The target is the Tetracyclin repressor SlmA-like C-terminal domain-containing protein from Actinomycetes.

Target sequence: MRGSGRMAALQLIEAIDQHGAERVSQVRDVLVRHPDVRVQDLDVAAELVVGTVELNTHKLMATPHPVQVERVEKELVAMITRYLHGDR

Starting nanobody, numbered sequentially like the target: QVKLQESGGGLVQPGESLTLSCAVSVRGAVIERAGWYRQAPGKQREMVASISILGITSYLDSVKGRFTVSRDNTKNTVKLQMNSLKPEDTAIYYCNAEIYRDDEDNNYWGQGTQVTVSS

Predicted starting complex, target first:
């Protein structure tokens, strides 16, 4: 299944990092490019992913610890991947 | 085949600046993590700067405030801005990156680019 890999989650995180004020629009565009994404409300999904990534990035930057950063990043990618996979 | 292509090295005077660039040779790849390493003659290779998928950076103490690592996901490149260069920054600089493509993670090294700061 094409949505089982991490590409969609990684591209979402890239879009958030690159596109400041246009983040939600860019995240939505990533979701549209991945036909295996199985979320019920694409606009809400984009906003939830942006909010989750932004909040955790801000927390990590406030108290940077290399091991903690790596662990959080891996779990964020995994969480987003599972959410997008549409486990119903 | 995925390759990392470095550019931007050269010969400069102390106090000058250089920008190194590292580009992924293929489309459809995501840089999960990247870093710049350097190796001077007779010394071990050392990490200079790194940047994660979230954009979180880390630096060697001796370059903090002078070097800045960044990523441009539109061009799928990683850059190292090197300001206030010193003779002790002379080395071959290597890009290293963990890249996700075709459902696989692989780690790659560039061939290196020479930075020489004359004294």
């Amino acid at each position: 299944m094409r949505g089982s890999g991490r590409m969609a989650a990684l591209q979402l995180i890239e879009a958030i990092d690159q596109h400041g004020a246009e983040r939600v629009s860019q995240v939505r565009d990533v979701l549209v490019r991945h036909p295996d994404v199985r979320v019920q409300d694409l606009d809400v999904a984009a906003e939830l992913v942006v909010g989750t990534v932004e909040l955790n990035t801000h927390k990590l930057m406030a108290t940077p610890h290399p091991v903690q950063v790596e662990r959080v990043e891996k779990e964020l990618v995994a969480m987003i991947t599972r959410y997008l996979h549409g486990d119903r | 085949q995925v390759k990392l292509q470095e550019s931007g090295g050269g010969l400069v005077q102390p106090g000058e600046s250089l920008t190194l660039s590292c580009a992924v040779s293929v489309r459809g790849a995501v840089i999960e993590r990247a870093g710049w390493y350097r190796q001077a003659p007779g010394k071990q290779r050392e990490m200079v700067a790194s940047i994660s998928i979230l954009g979180i950076t880390s630096y060697l103490d001796s370059v903090k405030g002078r070097f800045t690592v960044s990523r441009d996901n539109t061009k799928n490149t990683v850059k190292l801005q090197m300001n206030s260069l010193k003779p002790e920054d002379t080395a071959i600089y290597y890009c290293n990156a963990e890249i996700y493509r075709d459902d696989e993670d692989n780690n790659y090294w560039g061939q290196g680019t020479q930075v020489t700061v004359s004294s």

All structures and binding effects described here are predicted by computation rather than measured.

## Mutant 1: CDR1 and CDR2

With the binder replacements E32T, I53M and S58N, this mutant is expected to be a stronger binder than the starting design. T32 keeps the contact with target L10 but gives up the salt bridge to R6. M53 still lies against target L10 and I13, and now reaches V77. The binder backbone at 53 and 54 forms hydrogen bonds to target E73, while N58 only grazes P66. Those bonds may outweigh the lost salt bridges, which include one from binder R71 to target E14. All three replacements carry forward as the incumbent.

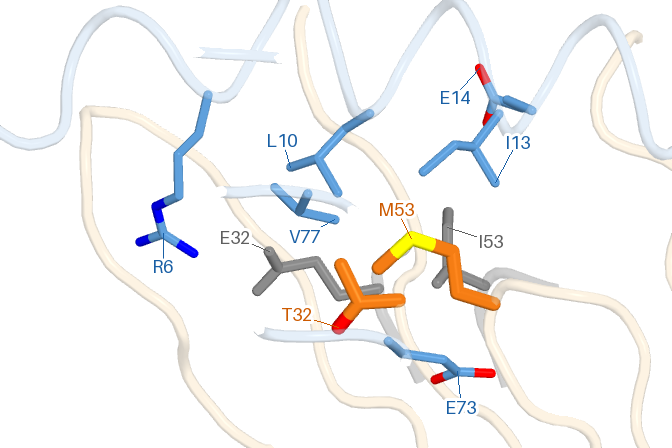
I53M and E32T near target R6, L10, I13 and E73, with old side chains in gray, new ones in orange and target residues in blue. Throughout, dashed lines are the polar contacts of just the one model drawn; the text counts only contacts that most of the models share.

## Mutant 2: CDR3

Y100F and D105E give a mutant expected to bind about as well as the incumbent. F100 covers target R6, M7 and L10 as the tyrosine does, and E105 preserves the salt bridge to R6. Binder D103 adds a contact with target G3. The ring and the negative charge survive, which suggests that the hydroxyl and the exact length of the acid matter little here. The incumbent stays.

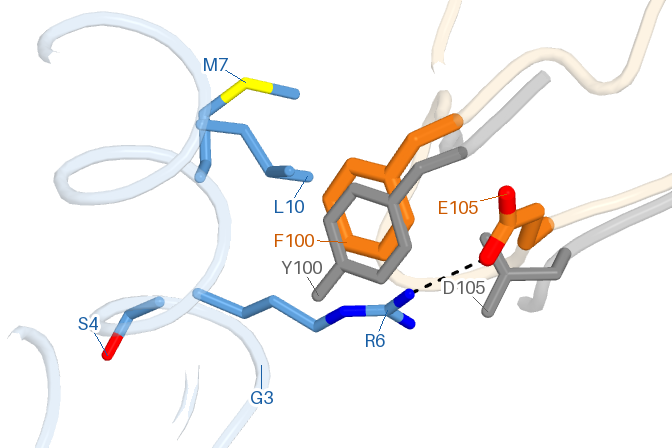
Y100F and D105E beside target R6, M7 and L10.

## Mutant 3: positions 55 and 56

A weaker binder is expected from G55E with I56V. Binder G55 scarcely meets the target, whereas E55 puts a negative charge against target D17. I56 spans target L60, M61 and V69, but the shorter valine reaches only V69, and binder L54 also leaves target L76. Charge repulsion and reduced hydrophobic burial are both plausible causes. Neither replacement is kept.

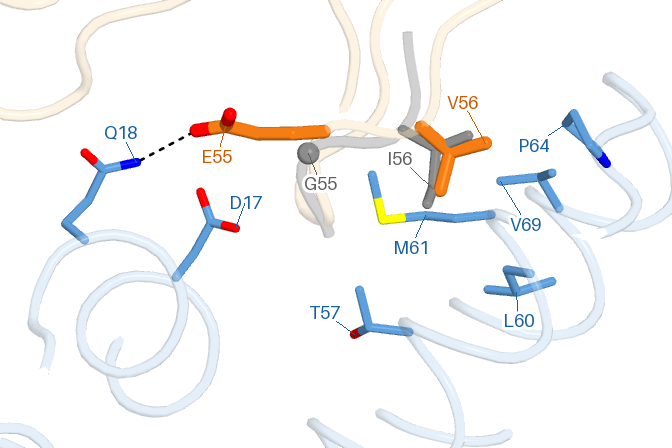
I56V and G55E with target D17, L60, M61 and V69.

## Mutant 4: positions 55 and 57

The mutant carrying G55R and T57P is expected to be a stronger binder. R55 forms a salt bridge with target D17, in a loop. Binder T57 has no lasting contact, but proline there rests on target M61, and binder N58 settles against P66. Complementary charge and a stiffer CDR2 could each contribute. This mutant becomes the incumbent.

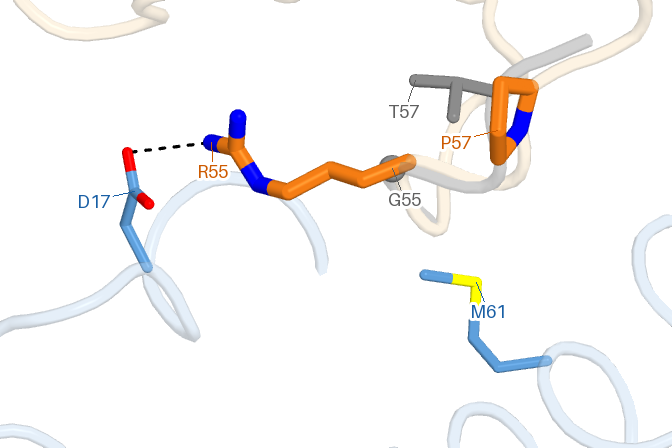
G55R and T57P with target D17 and M61.

## Mutant 5: positions 30 and 52

V30T and S52I together are expected to make a much weaker binder. T30 touches target L10 and E14 as valine does, though it brings a hydroxyl near the leucine. I52 contacts target E73 but cannot supply the serine's hydrogen bond, which may leave that carboxylate poorly satisfied. Binder L54, P57 and N73 also lose their respective contacts with target T57, M61 and E14. The pair is dropped.

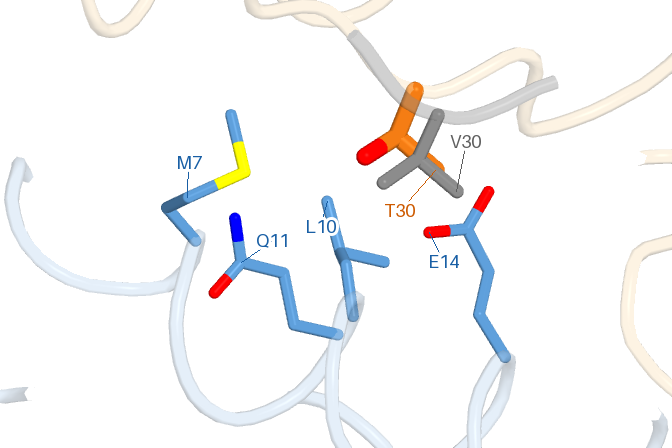
V30T near target M7, L10, Q11 and E14.

## Mutant 6: all three CDRs

Combining A29F, P57G and Y100R yields what is expected to be a far weaker binder. Binder A29 only brushes target E14, and F29 finds no stable partner. G57 loses the proline's contact with target M61 and probably loosens the loop. R100 still reaches target M7 and L10, but it gives up the tyrosine's packing on R6 and hydrogen bond to the S4 backbone, and puts a positive charge near R6. Both the loop change and the repulsion could be costly. The incumbent stands.

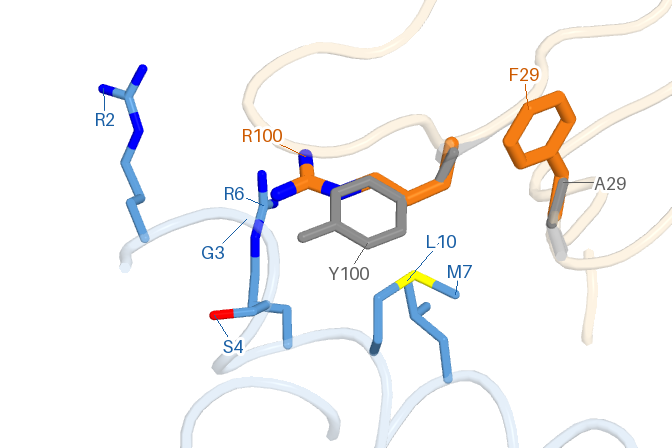
Y100R and A29F, with target S4, R6, M7 and L10.

## Mutant 7: positions 30, 53 and 103

With V30T, M53R and D103K, the design is expected to be a much weaker binder. T30 shifts from target L10 and E14 to M7 and L10, and K103 touches G5 instead of G3 and S4. R53 retains target I13 and trades packing on L10 for a hydrogen bond to its backbone and a salt bridge with E14. These new polar contacts may not repay the cost of burying a charge among hydrophobic residues, although the other two replacements could also be responsible. None is retained.

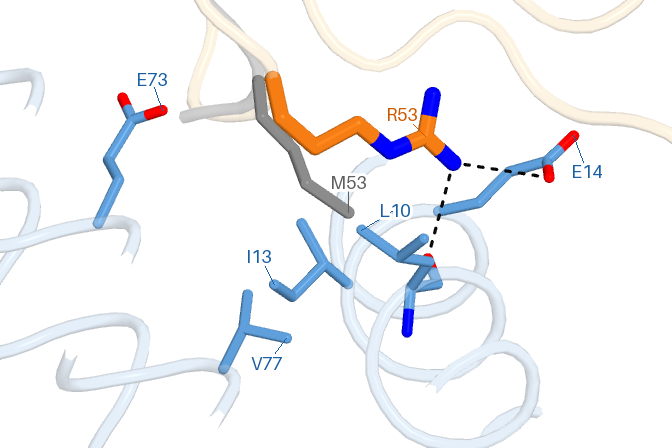
M53R among target L10, I13 and E14.

## Mutant 8: positions 52 and 53

S52N with M53I, which restores the starting isoleucine, is expected to give a stronger binder. N52 keeps the hydrogen bond to target E73 and also packs against it. I53 contacts target I13 and E73, in place of the methionine's L10 and I13. Binder I56 takes over the contact with target T57 from L54, which also loses its backbone hydrogen bond to E73. A closer fit around E73 may explain the gain. Both replacements enter the incumbent.

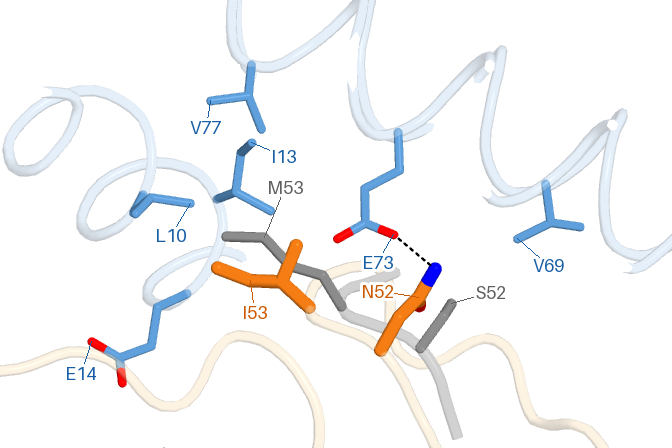
M53I and S52N with target L10, I13 and E73.

## Mutant 9: positions 52 and 55

Returning to the starting residues through N52S and R55G is expected to produce a weaker binder. S52 still hydrogen-bonds to target E73, but neither it nor I53 packs there, and binder I56 loses target T57. In this incumbent R55 only skims target D17 and Q18, and G55 just brushes M61. The looser fit at E73 is the more visible change, though losing a positive charge near D17 may count too. The incumbent is unchanged.

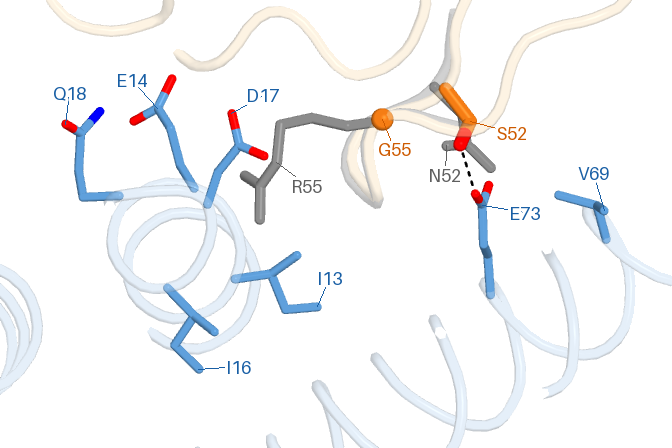
N52S and R55G with target D17, Q18 and E73.

## Mutant 10: positions 31 and 52

A much weaker binder is expected when I31E accompanies N52Y. Binder residue 31 hardly touches target E14 in either form, but glutamate adds a like charge to that neighborhood. Y52 lies against target E70 and E73 without the asparagine's hydrogen bond. The binder backbone at 53 and 54 bonds to E73 instead, while P57 leaves target M61. The bulky ring may displace CDR2. Both replacements are discarded.

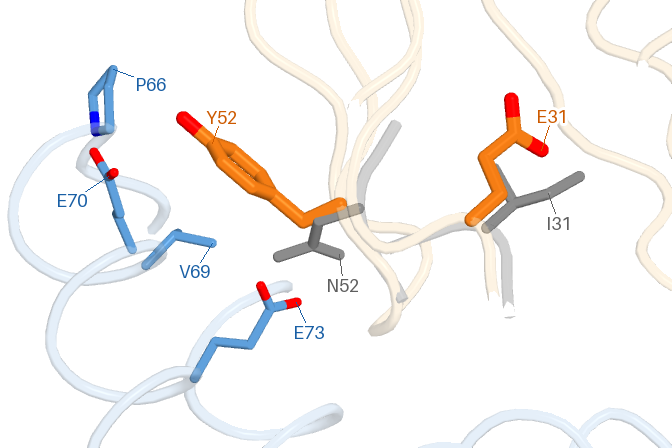
N52Y and I31E, with target P66, V69, E70 and E73.

## Mutant 11: positions 54 and 100

The L54Q and Y100R mutant is expected to be a far weaker binder. Binder L54 packs against target E73 and L76. Glutamine keeps only L76 of those two and adds hydrogen bonds to target N56 and T57, which may be a poor exchange for a buried leucine. R100 again brings like charge to target R6, losing the tyrosine's packing and its hydrogen bond to the R6 backbone. Binder V30 gains target M7, but the incumbent remains ahead.

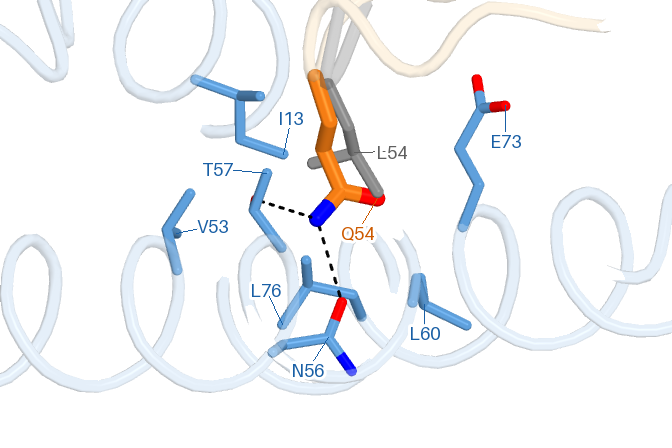
L54Q among target N56, T57, E73 and L76.

## Mutant 12: positions 32, 57 and 100

T32E, P57N and Y100R are expected to make a much weaker binder. E32 recovers its salt bridge to target R6, as binder R71 does to target E14. However, binder N57 loses target M61, and N58 loses P66. R100 hydrogen-bonds to the target G3 backbone but still sits close to the charge of R6. All three Y100R mutants fare badly, which implicates that replacement, though it never appears alone. Nothing carries forward.

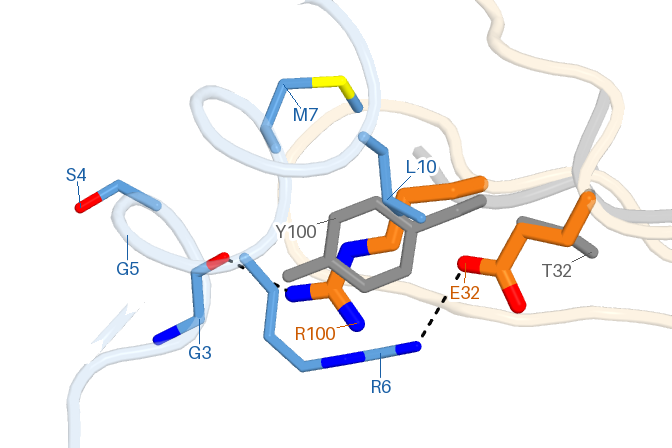
Y100R and T32E near target G3, R6, M7 and L10.

## Mutant 13: positions 31 and 53

Pairing I31V with I53Y gives what is expected to be a far weaker binder. V31 loses only a marginal contact with target E14. Y53 adds target L10 and V77 to the isoleucine's I13 and E73. Binder N73 gains a backbone hydrogen bond with target Q18, while I56 loses target T57. These contacts do not explain so large a decline, though the ring may be too bulky for the site. The incumbent holds.

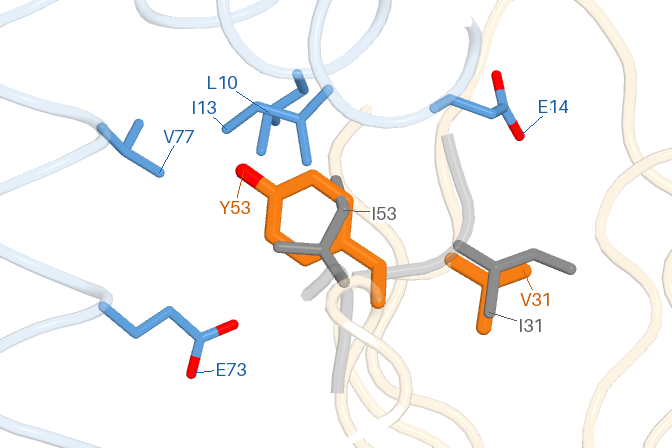
I53Y and I31V with target L10, I13, E73 and V77.

## Mutant 14: positions 28 and 55

G28N with R55G is expected to be a weaker binder. Binder residue 28 only grazes target M7 before and after, and residue 55 remains at the fringe of D17, so the contacts offer little explanation. A lost longer-range attraction to D17 or altered CDR1 flexibility could be involved. The mutant is set aside.

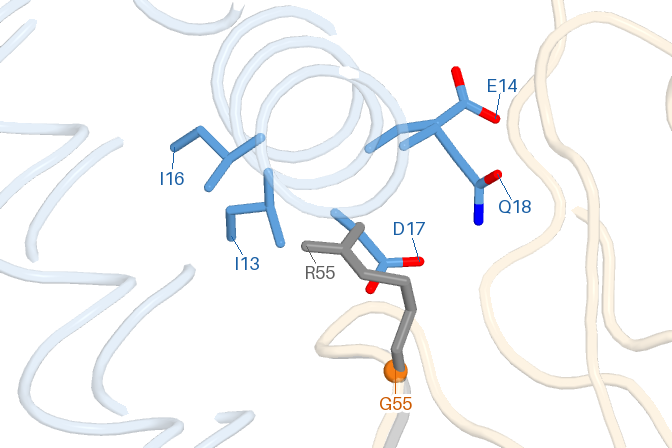
R55G near target D17 and Q18.

## Mutant 15: positions 56 and 58

From I56D and N58I, a much weaker binder is expected. In the incumbent, binder I56 nestles among target T57, L60, M61 and V69, and N58 rests on P66. The mutant cannot be placed reliably on the target, so its contacts are unknown. A carboxylate in that largely hydrophobic patch is the likeliest cause, though N58I may contribute. Neither is adopted.

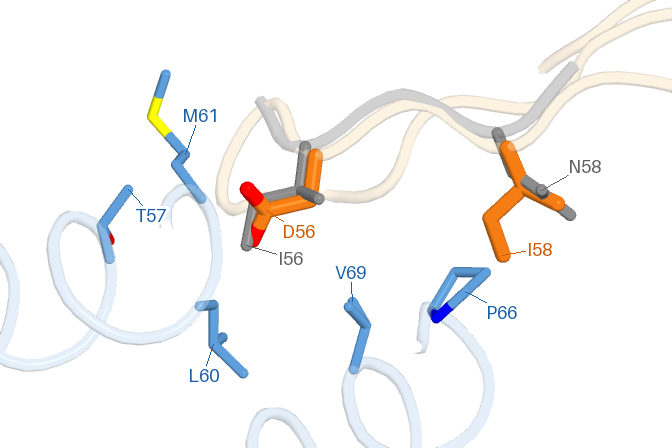
I56D and N58I with target T57, L60, M61, P66 and V69.

## Mutant 16: positions 55 and 107

R55G and N107D are expected to yield a weaker binder. Binder residue 107 has no persistent target contact in either form, G55 remains marginal to target D17, and V30 loses target E14. All three R55G mutants decline, each with a different second replacement. This suggests that the arginine helps despite its slight contact, perhaps through attraction to the acidic surface. The incumbent is retained.

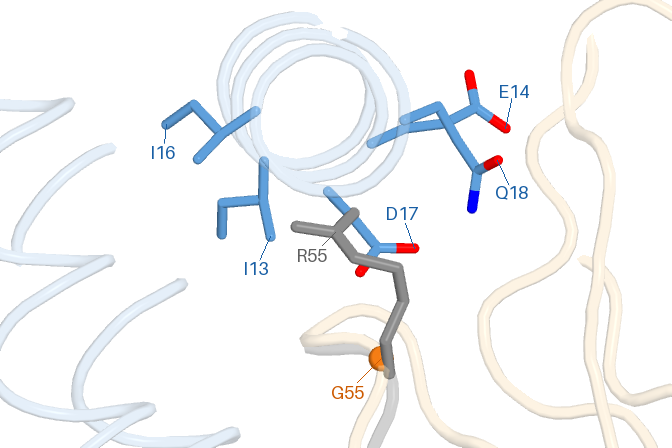
R55G beside target E14, D17 and Q18.

## What the predictions favor

Mutant 8 is the best design overall, differing from the start by E32T, S52N, G55R, T57P and S58N. It is expected to be a much stronger binder than the starting nanobody, and its modelled interface is of moderate confidence.

Final sequence: QVKLQESGGGLVQPGESLTLSCAVSVRGAVITRAGWYRQAPGKQREMVASINILRIPNYLDSVKGRFTVSRDNTKNTVKLQMNSLKPEDTAIYYCNAEIYRDDEDNNYWGQGTQVTVSS

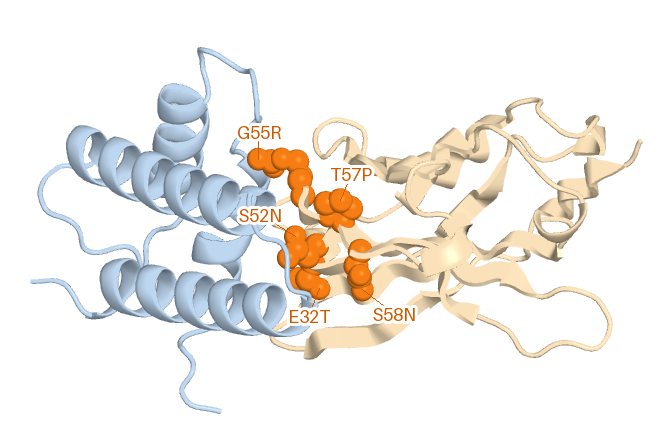
The final complex, with the target in pale blue, the binder in pale orange and side chains that differ from the start as orange spheres.

Most of the interface runs through CDR2. The predictions favor a compact hydrogen-bond donor at binder 52, facing target E73, followed by aliphatic side chains: I53 on target I13, L54 on L76, and I56 across L60, M61 and V69. They also favor a positive charge at binder 55 near target D17, and proline at 57 against M61, with N58 on P66.

At the helix bearing target R6, M7 and L10, the preference is for an aromatic ring at binder 100 and an acid at 105 to pair with R6. Binder V30 and T32 cover L10, and framework N73 rests on target E14.

Because every mutant combines replacements, these preferences are inferences. The predictions argue against like charges facing target R6 or D17, isoleucine or tyrosine at binder 52, arginine or tyrosine at 53, polar residues at 30 or 54, and a shorter or charged side chain at 56. Extra salt bridges do not appear to make up for disturbing the hydrophobic contacts.